Arginine and lysine pose a double problem for a binder, because each carries a positive charge at the end of a flexible, largely nonpolar stalk. This site on PhoB, the phosphate regulon response regulator from an unclassified Bradyrhizobium, presented several of them around a small patch of proline, valine and isoleucine.

The target sequence was: MEVPKNQASKQLSDGDEQSNSARVACSRDHLEFLDVVMDVRTQRVSRSGRPIKMRPVEFRLLQYFLEHPQQVFSRAELLSSIWGQHLHVVSRTVDVHVGRLRKALNKNGQPNCIRTVHSRGYSLDAQD

The starting antibody Fv was: VH: EVTLKESGPALVKPTQTLTLTCTFSGFSLSTSDVDVGWIRQPPGKALEWLANIDSNDNKEYNPSLKNRLTISKDTSKNQVVLTMTNMDPVDTATYYCARDEFKGLDVWGQGTMVTVSS VL: DIQMTQSPSSLSASVGDRVTITCLASEDIFYGLAWYQQKPGKAPKLLIYAADKLESGVPSRFSGSGSGTDYTLTISSLQPEDFATYYCQQDFSNIWTFGGGTKVEIK

Structure prediction before any mutation:
Amino acid sequence: MEVPKNQASKQLSDGDEQSNSARVACSRDHLEFLDVVMDVRTQRVSRSGRPIKMRPVEFRLLQYFLEHPQQVFSRAELLSSIWGQHLHVVSRTVDVHVGRLRKALNKNGQPNCIRTVHSRGYSLDAQD
Amino acid sequence: EVTLKESGPALVKPTQTLTLTCTFSGFSLSTSDVDVGWIRQPPGKALEWLANIDSNDNKEYNPSLKNRLTISKDTSKNQVVLTMTNMDPVDTATYYCARDEFKGLDVWGQGTMVTVSS
Amino acid sequence: DIQMTQSPSSLSASVGDRVTITCLASEDIFYGLAWYQQKPGKAPKLLIYAADKLESGVPSRFSGSGSGTDYTLTISSLQPEDFATYYCQQDFSNIWTFGGGTKVEIK
């Protein structure tokens, strides 16, 4: 399986396109963490093999989390990264959209994988 | 089948407050994860978004009209209500409610024409 | 505010023509764009959501494309029932914004 989001480094390496890391494969067009799978090219997302509907902004937010799994992002970092061009958007917007994203991801009774890190922000994380 | 119906006065005098109600059939606001929006269209002019409310009671308003608008939800009556204060003849329009189930405004009411004149 | 500039404001076309309508956002909207058709005296009807996804029951002659700030609605072979006004709408931000509309008229 190929991993193209680190494409600049992959293209520079001139290496074999087939990845030995077949269990967890992330590419420019394919992102996954746990049972969440995103196809960036087609703008589609599934969880446990089931398609998930979500609004474009929640899709973009999830994409950002999937590009940085387990990393904790502050509200300011998320606001800047997702809404940095939209000066009318206030900081509470992050909480609204994280809530909508959680609801979409957890709709079929799936465990929550967007963790609130008290006083710090949010993370895509496999919590036990 | 899912339907939305707007109700409210057809005629409003300048400075009065307009109250519009959107009533839903075929699904429940209390159990459905949808956004409800209000959009107006002056005769012969473009669509203009006014406000929306989501399943968690988060609300957004058109910034140019924010001080005049209030949106609320009455899940026991399966209704969404829009209130617009200080009506003016330029507010004469057809007013629509519409539902967004994660893929744009997929169900619209038929619209209600509101005329603002003395 | 994200501004949506729709062009042309009107066009004349014949049955069978290929018609394109463009929508330019003032900022990146990340495929958060829908297209609506409106006939006189009727509510708008959703055609395309998420920039390129066809709503159920919409004929396949309608298609959407684009990314970033530039989006296009295409009608591959115009039919008599397609003479209407078309609107784009961004739904990426919390502030929804419609384009000014494109009236498609019979030539």

All structures and outcomes were computed rather than measured, with each edit's effect inferred from a prediction of the interface. HC and LC mark the antibody's heavy and light chains, each numbered sequentially. Every variant was built on and compared with the reference, the best design so far, which at first was the starting Fv.

LC Phe30→Tyr, in CDR-L1, reduced predicted binding. The phenylalanine had rested against target Arg60, and the variant could not be placed reliably on PhoB. Tyrosine adds only a hydroxyl, so the spot may have been ill suited to extra polarity or length.

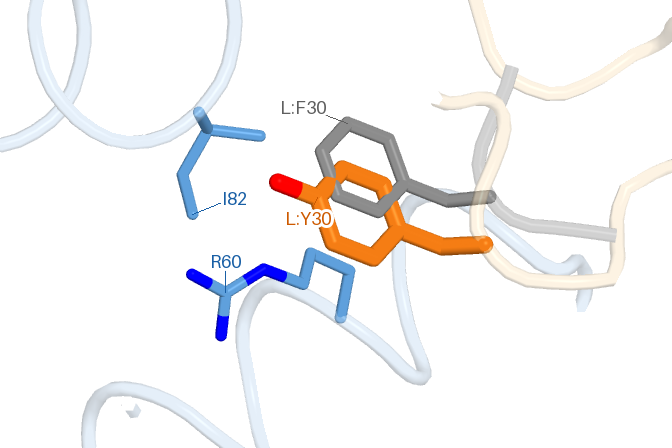
LC Phe30→Tyr is shown near target Arg60 and Ile82, with the old side chain gray, the new one orange and the target's residues blue. Only one of the repeated predictions is pictured each time, with dashes for its possible hydrogen bonds; the text follows the consensus of the predictions, so the two can differ.

Pairing HC Ser55→Ile in CDR-H2 with LC Phe92→Thr in CDR-L3 brought a large predicted loss. The serine had hydrogen-bonded to target Lys103, while the phenylalanine had covered target Pro56, Val57 and Arg60. No dependable pose emerged. Isoleucine lacks a hydroxyl and threonine covers far less surface than a ring, so either edit could have been responsible.

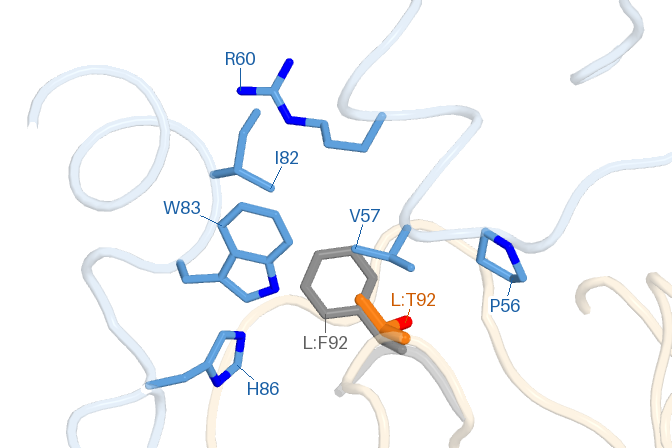
LC Phe92→Thr is laid onto the reference pose, near target Pro56, Val57, Arg60 and Ile82.

With HC Asp33→Gly and HC Asp35→Glu, both in CDR-H1, the modelled interaction got much weaker. The aspartates had formed salt bridges with target Lys103 and Arg55, respectively. The new contacts were uncertain, but removing one carboxylate and pushing the other outward by a carbon may have disturbed both pairings.

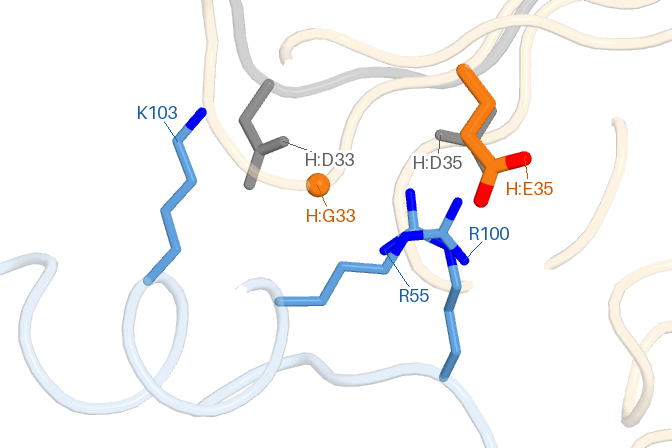
HC Asp33→Gly and HC Asp35→Glu are overlaid on the reference pose with target Arg55, Arg100 and Lys103.

HC Asp35→Phe, together with HC Phe102→Trp in CDR-H3, greatly improved predicted binding. HC position 35 traded its salt bridge with target Arg55 for packing against both Arg55 and Arg100, plausibly because an aromatic face suits arginine's flat, charged tip and nonpolar stalk. The tryptophan lay against target Lys53 alone, whereas its predecessor had also reached Met54 and Arg55.

Nearby contacts shifted too. Target Arg55 gained backbone hydrogen bonds with HC Asp33 and HC Asp100, and the salt bridge from HC Asp33 moved to it from target Lys103. HC Ser55 lost its hydrogen bond to that lysine, and HC Asp54 stopped packing against target Arg100. Neither edit could be credited alone, and both were carried forward in the new reference.

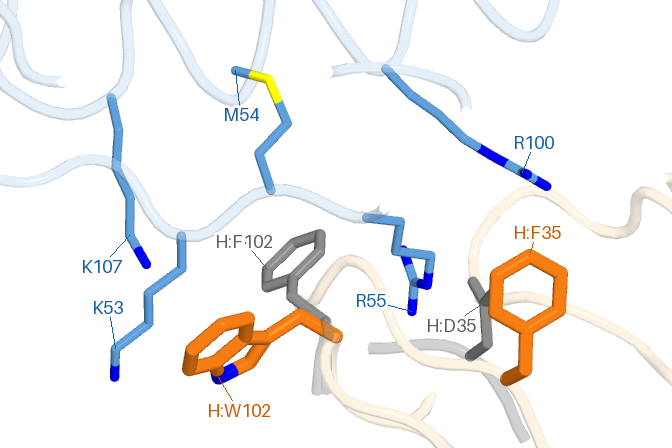
HC Asp35→Phe and HC Phe102→Trp appear with target Lys53, Met54, Arg55 and Arg100.

LC Phe92→Ile was predicted to destabilize the complex severely. In the reference, this ring spanned target Pro56, Val57, Arg60 and Ile82, and without it the Fv found no convincing placement. Since isoleucine is also hydrophobic, the ring's breadth and flat shape probably mattered.

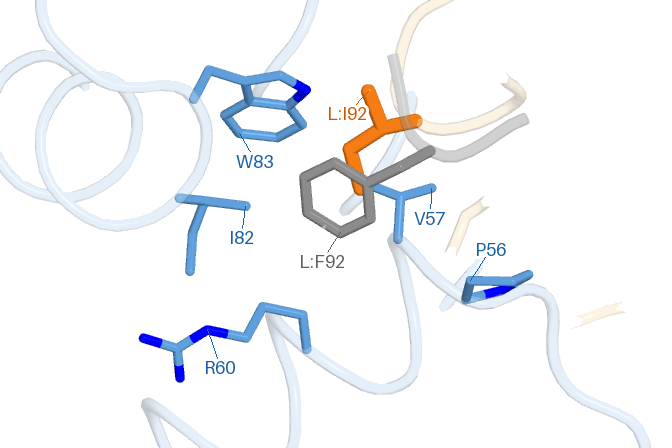
LC Phe92→Ile is drawn beside target Pro56, Val57, Arg60 and Ile82.

A large predicted loss followed HC Trp102→Lys and the CDR-L1 edit LC Tyr31→Gly. The two rings had leaned on target Lys53 and Gln43, respectively. The variant's pose was unresolved, but lysine may have set one positive charge against another, while glycine left no side chain to pack.

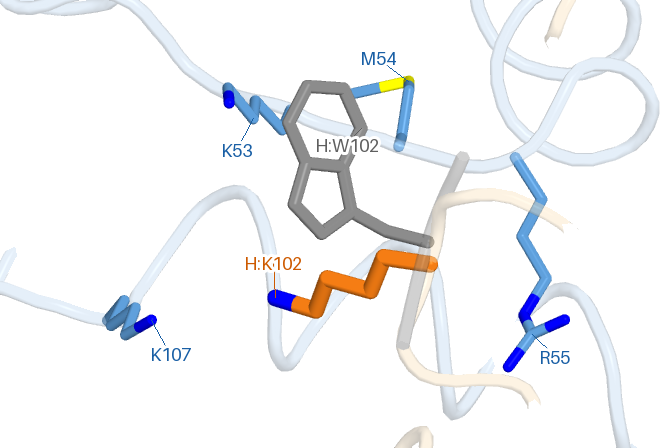
HC Trp102→Lys is shown with target Lys53, Met54 and Arg55.

Combining LC Tyr31→His with LC Lys53→Glu, in CDR-L2, sharply reduced predicted binding. Both original residues had touched target Gln43. The lysine had also hydrogen-bonded to the backbone of target Thr42 and packed against Arg44, despite their like charges. Glutamate might seem a natural partner for that arginine, but no trustworthy pose supported the idea. Lost lysine contacts, the smaller histidine ring or both may have been to blame.

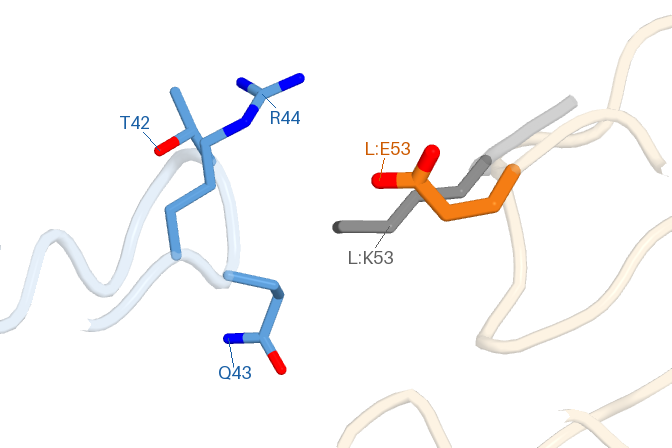
LC Lys53→Glu appears beside target Thr42, Gln43 and Arg44.

LC Gly32→Met in CDR-L1 and LC Phe92→Gln made the modelled interaction far weaker. The glycine had only grazed target Pro56, part of the patch beneath LC Phe92. With no reliable new structure, crowding by methionine and a polar amide on a nonpolar surface both remained possible explanations.

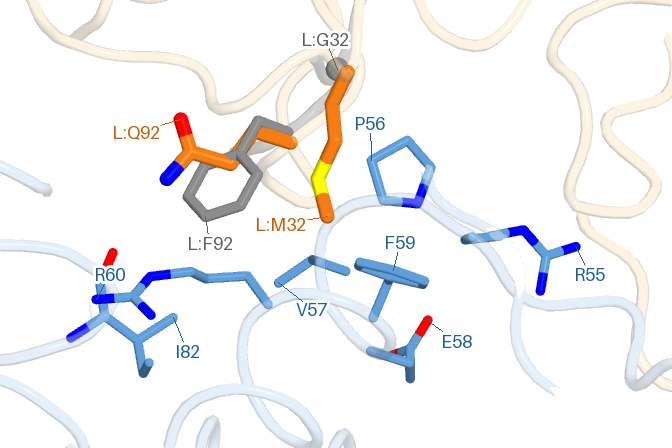
LC Gly32→Met and LC Phe92→Gln are laid onto the reference pose around target Pro56, Val57 and Arg60.

On its own, HC Asp33→Met produced a large predicted loss. The aspartate had made a salt bridge and a backbone hydrogen bond with target Arg55 while resting against Lys103. Methionine's contacts could not be established. It could in principle supply packing and the same backbone, which suggested that the carboxylate was the important part.

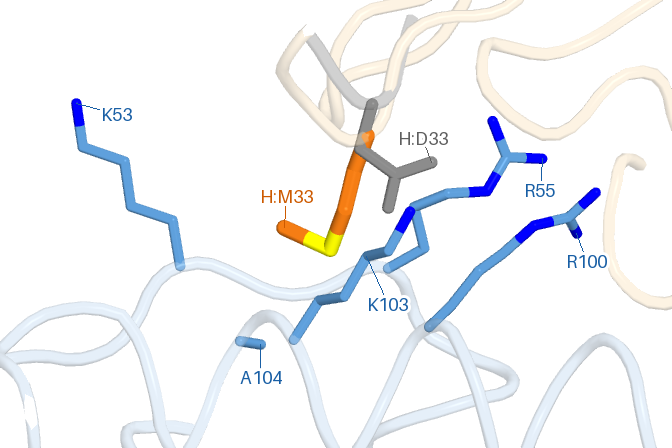
HC Asp33→Met is drawn with target Lys53, Arg55, Arg100 and Lys103.

HC Ser32→Tyr in CDR-H1 and HC Asn58→Val in CDR-H2 were together predicted to destabilize the complex. The serine had just brushed target Lys103, whereas tyrosine packed against Lys107. Valine kept the asparagine's contact with target Val96. Elsewhere, target Lys103 gained a hydrogen bond from HC Asn56 but lost its packing with HC Asp33, and the charge of LC Lys53 no longer sat close to target Arg44. These mixed changes did not explain the loss.

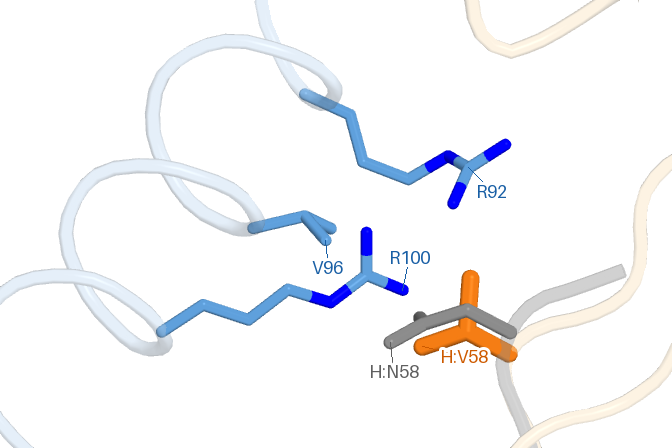
HC Asn58→Val is shown near target Arg92, Val96 and Arg100.

After LC Phe30→Glu, predicted binding was greatly reduced. The ring's partner had been target Arg60, so a salt bridge was conceivable, yet no well-defined complex resulted. As with tyrosine earlier, the position seemed to prefer a plain nonpolar ring.

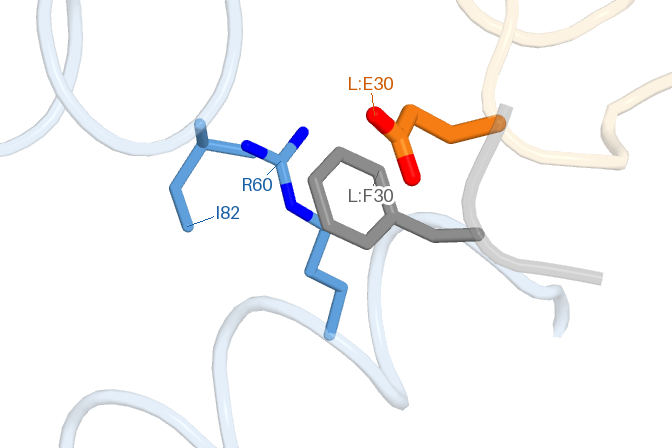
LC Phe30→Glu appears with target Arg60 and Ile82.

HC Phe35→Asp with HC Trp102→Gly left the modelled interaction much weaker. This restored the starting aspartate and removed the rings that had met target Arg55, Arg100 and Lys53. The variant's placement was uncertain, and although lost packing was a likely cause, the share due to each edit was unknown.

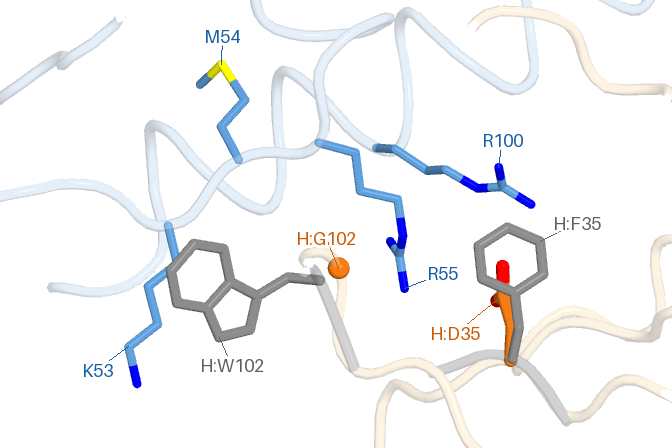
HC Phe35→Asp and HC Trp102→Gly are overlaid on the reference pose with target Lys53, Met54, Arg55 and Arg100.

LC Asp91→Gly, in CDR-L3, gave a predicted gain and was kept in the new reference. The aspartate had scarcely reached target Pro56, and glycine made no consistent contact, so direct interactions did not account for the result. Removing a charge beside a nonpolar patch may have helped, as may a more pliable backbone next to LC Phe92.

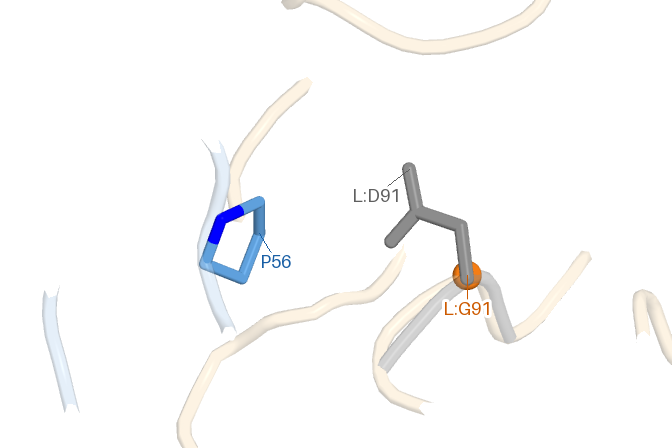
LC Asp91→Gly is drawn beside target Pro56.

HC Ser32→Ile and HC Phe35→Glu were predicted to destabilize the complex strongly. The serine had made only glancing contact with target Lys103, while the ring had lain against Arg55 and Arg100. No clear pose was found. Losing the ring seemed the likelier cause, though isoleucine's bulk could have contributed.

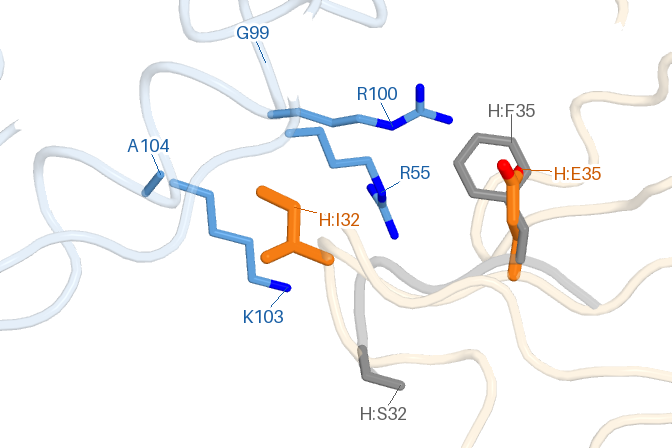
HC Ser32→Ile and HC Phe35→Glu are shown with target Arg55, Arg100 and Lys103.

The best design overall carried HC Asp35→Phe, HC Phe102→Trp and LC Asp91→Gly. Its predicted binding was greatly improved over the start, and its interface was modelled with moderate confidence.

Its sequence was: VH: EVTLKESGPALVKPTQTLTLTCTFSGFSLSTSDVFVGWIRQPPGKALEWLANIDSNDNKEYNPSLKNRLTISKDTSKNQVVLTMTNMDPVDTATYYCARDEWKGLDVWGQGTMVTVSS VL: DIQMTQSPSSLSASVGDRVTITCLASEDIFYGLAWYQQKPGKAPKLLIYAADKLESGVPSRFSGSGSGTDYTLTISSLQPEDFATYYCQQGFSNIWTFGGGTKVEIK

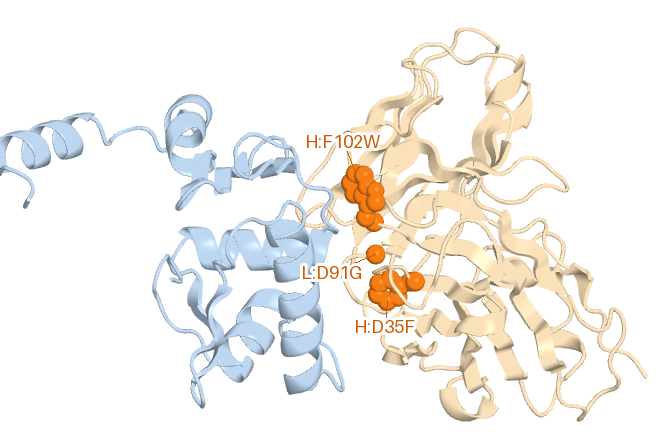
The whole final complex is shown with the target pale blue, the binder pale orange and the side chains that differ from the start as orange spheres.

For this site, the predictions favored aromatic rings against the target's basic side chains and nonpolar patch. Single edits made the clearest case for LC Phe30 on target Arg60 and LC Phe92 over Pro56, Val57 and Arg60. HC Phe35, against target Arg55 and Arg100, and HC Trp102, against target Lys53, were supported as a pair. Glycine was preferred to aspartate at LC position 91.

Polar contacts surrounded those rings. HC Asp33, Asp100 and Glu101 made backbone hydrogen bonds with target Arg55, and in the final model the salt bridges ran from HC Asp100 to target Arg55 and from HC Asp54 to target Arg100. LC Tyr31 and Lys53 covered the target's Thr42 to Arg44 stretch. The predictions argued against replacing HC Asp33 with a nonpolar side chain, shrinking the contact rings or making them polar, and exchanging a ring for an acid simply because an arginine lay nearby.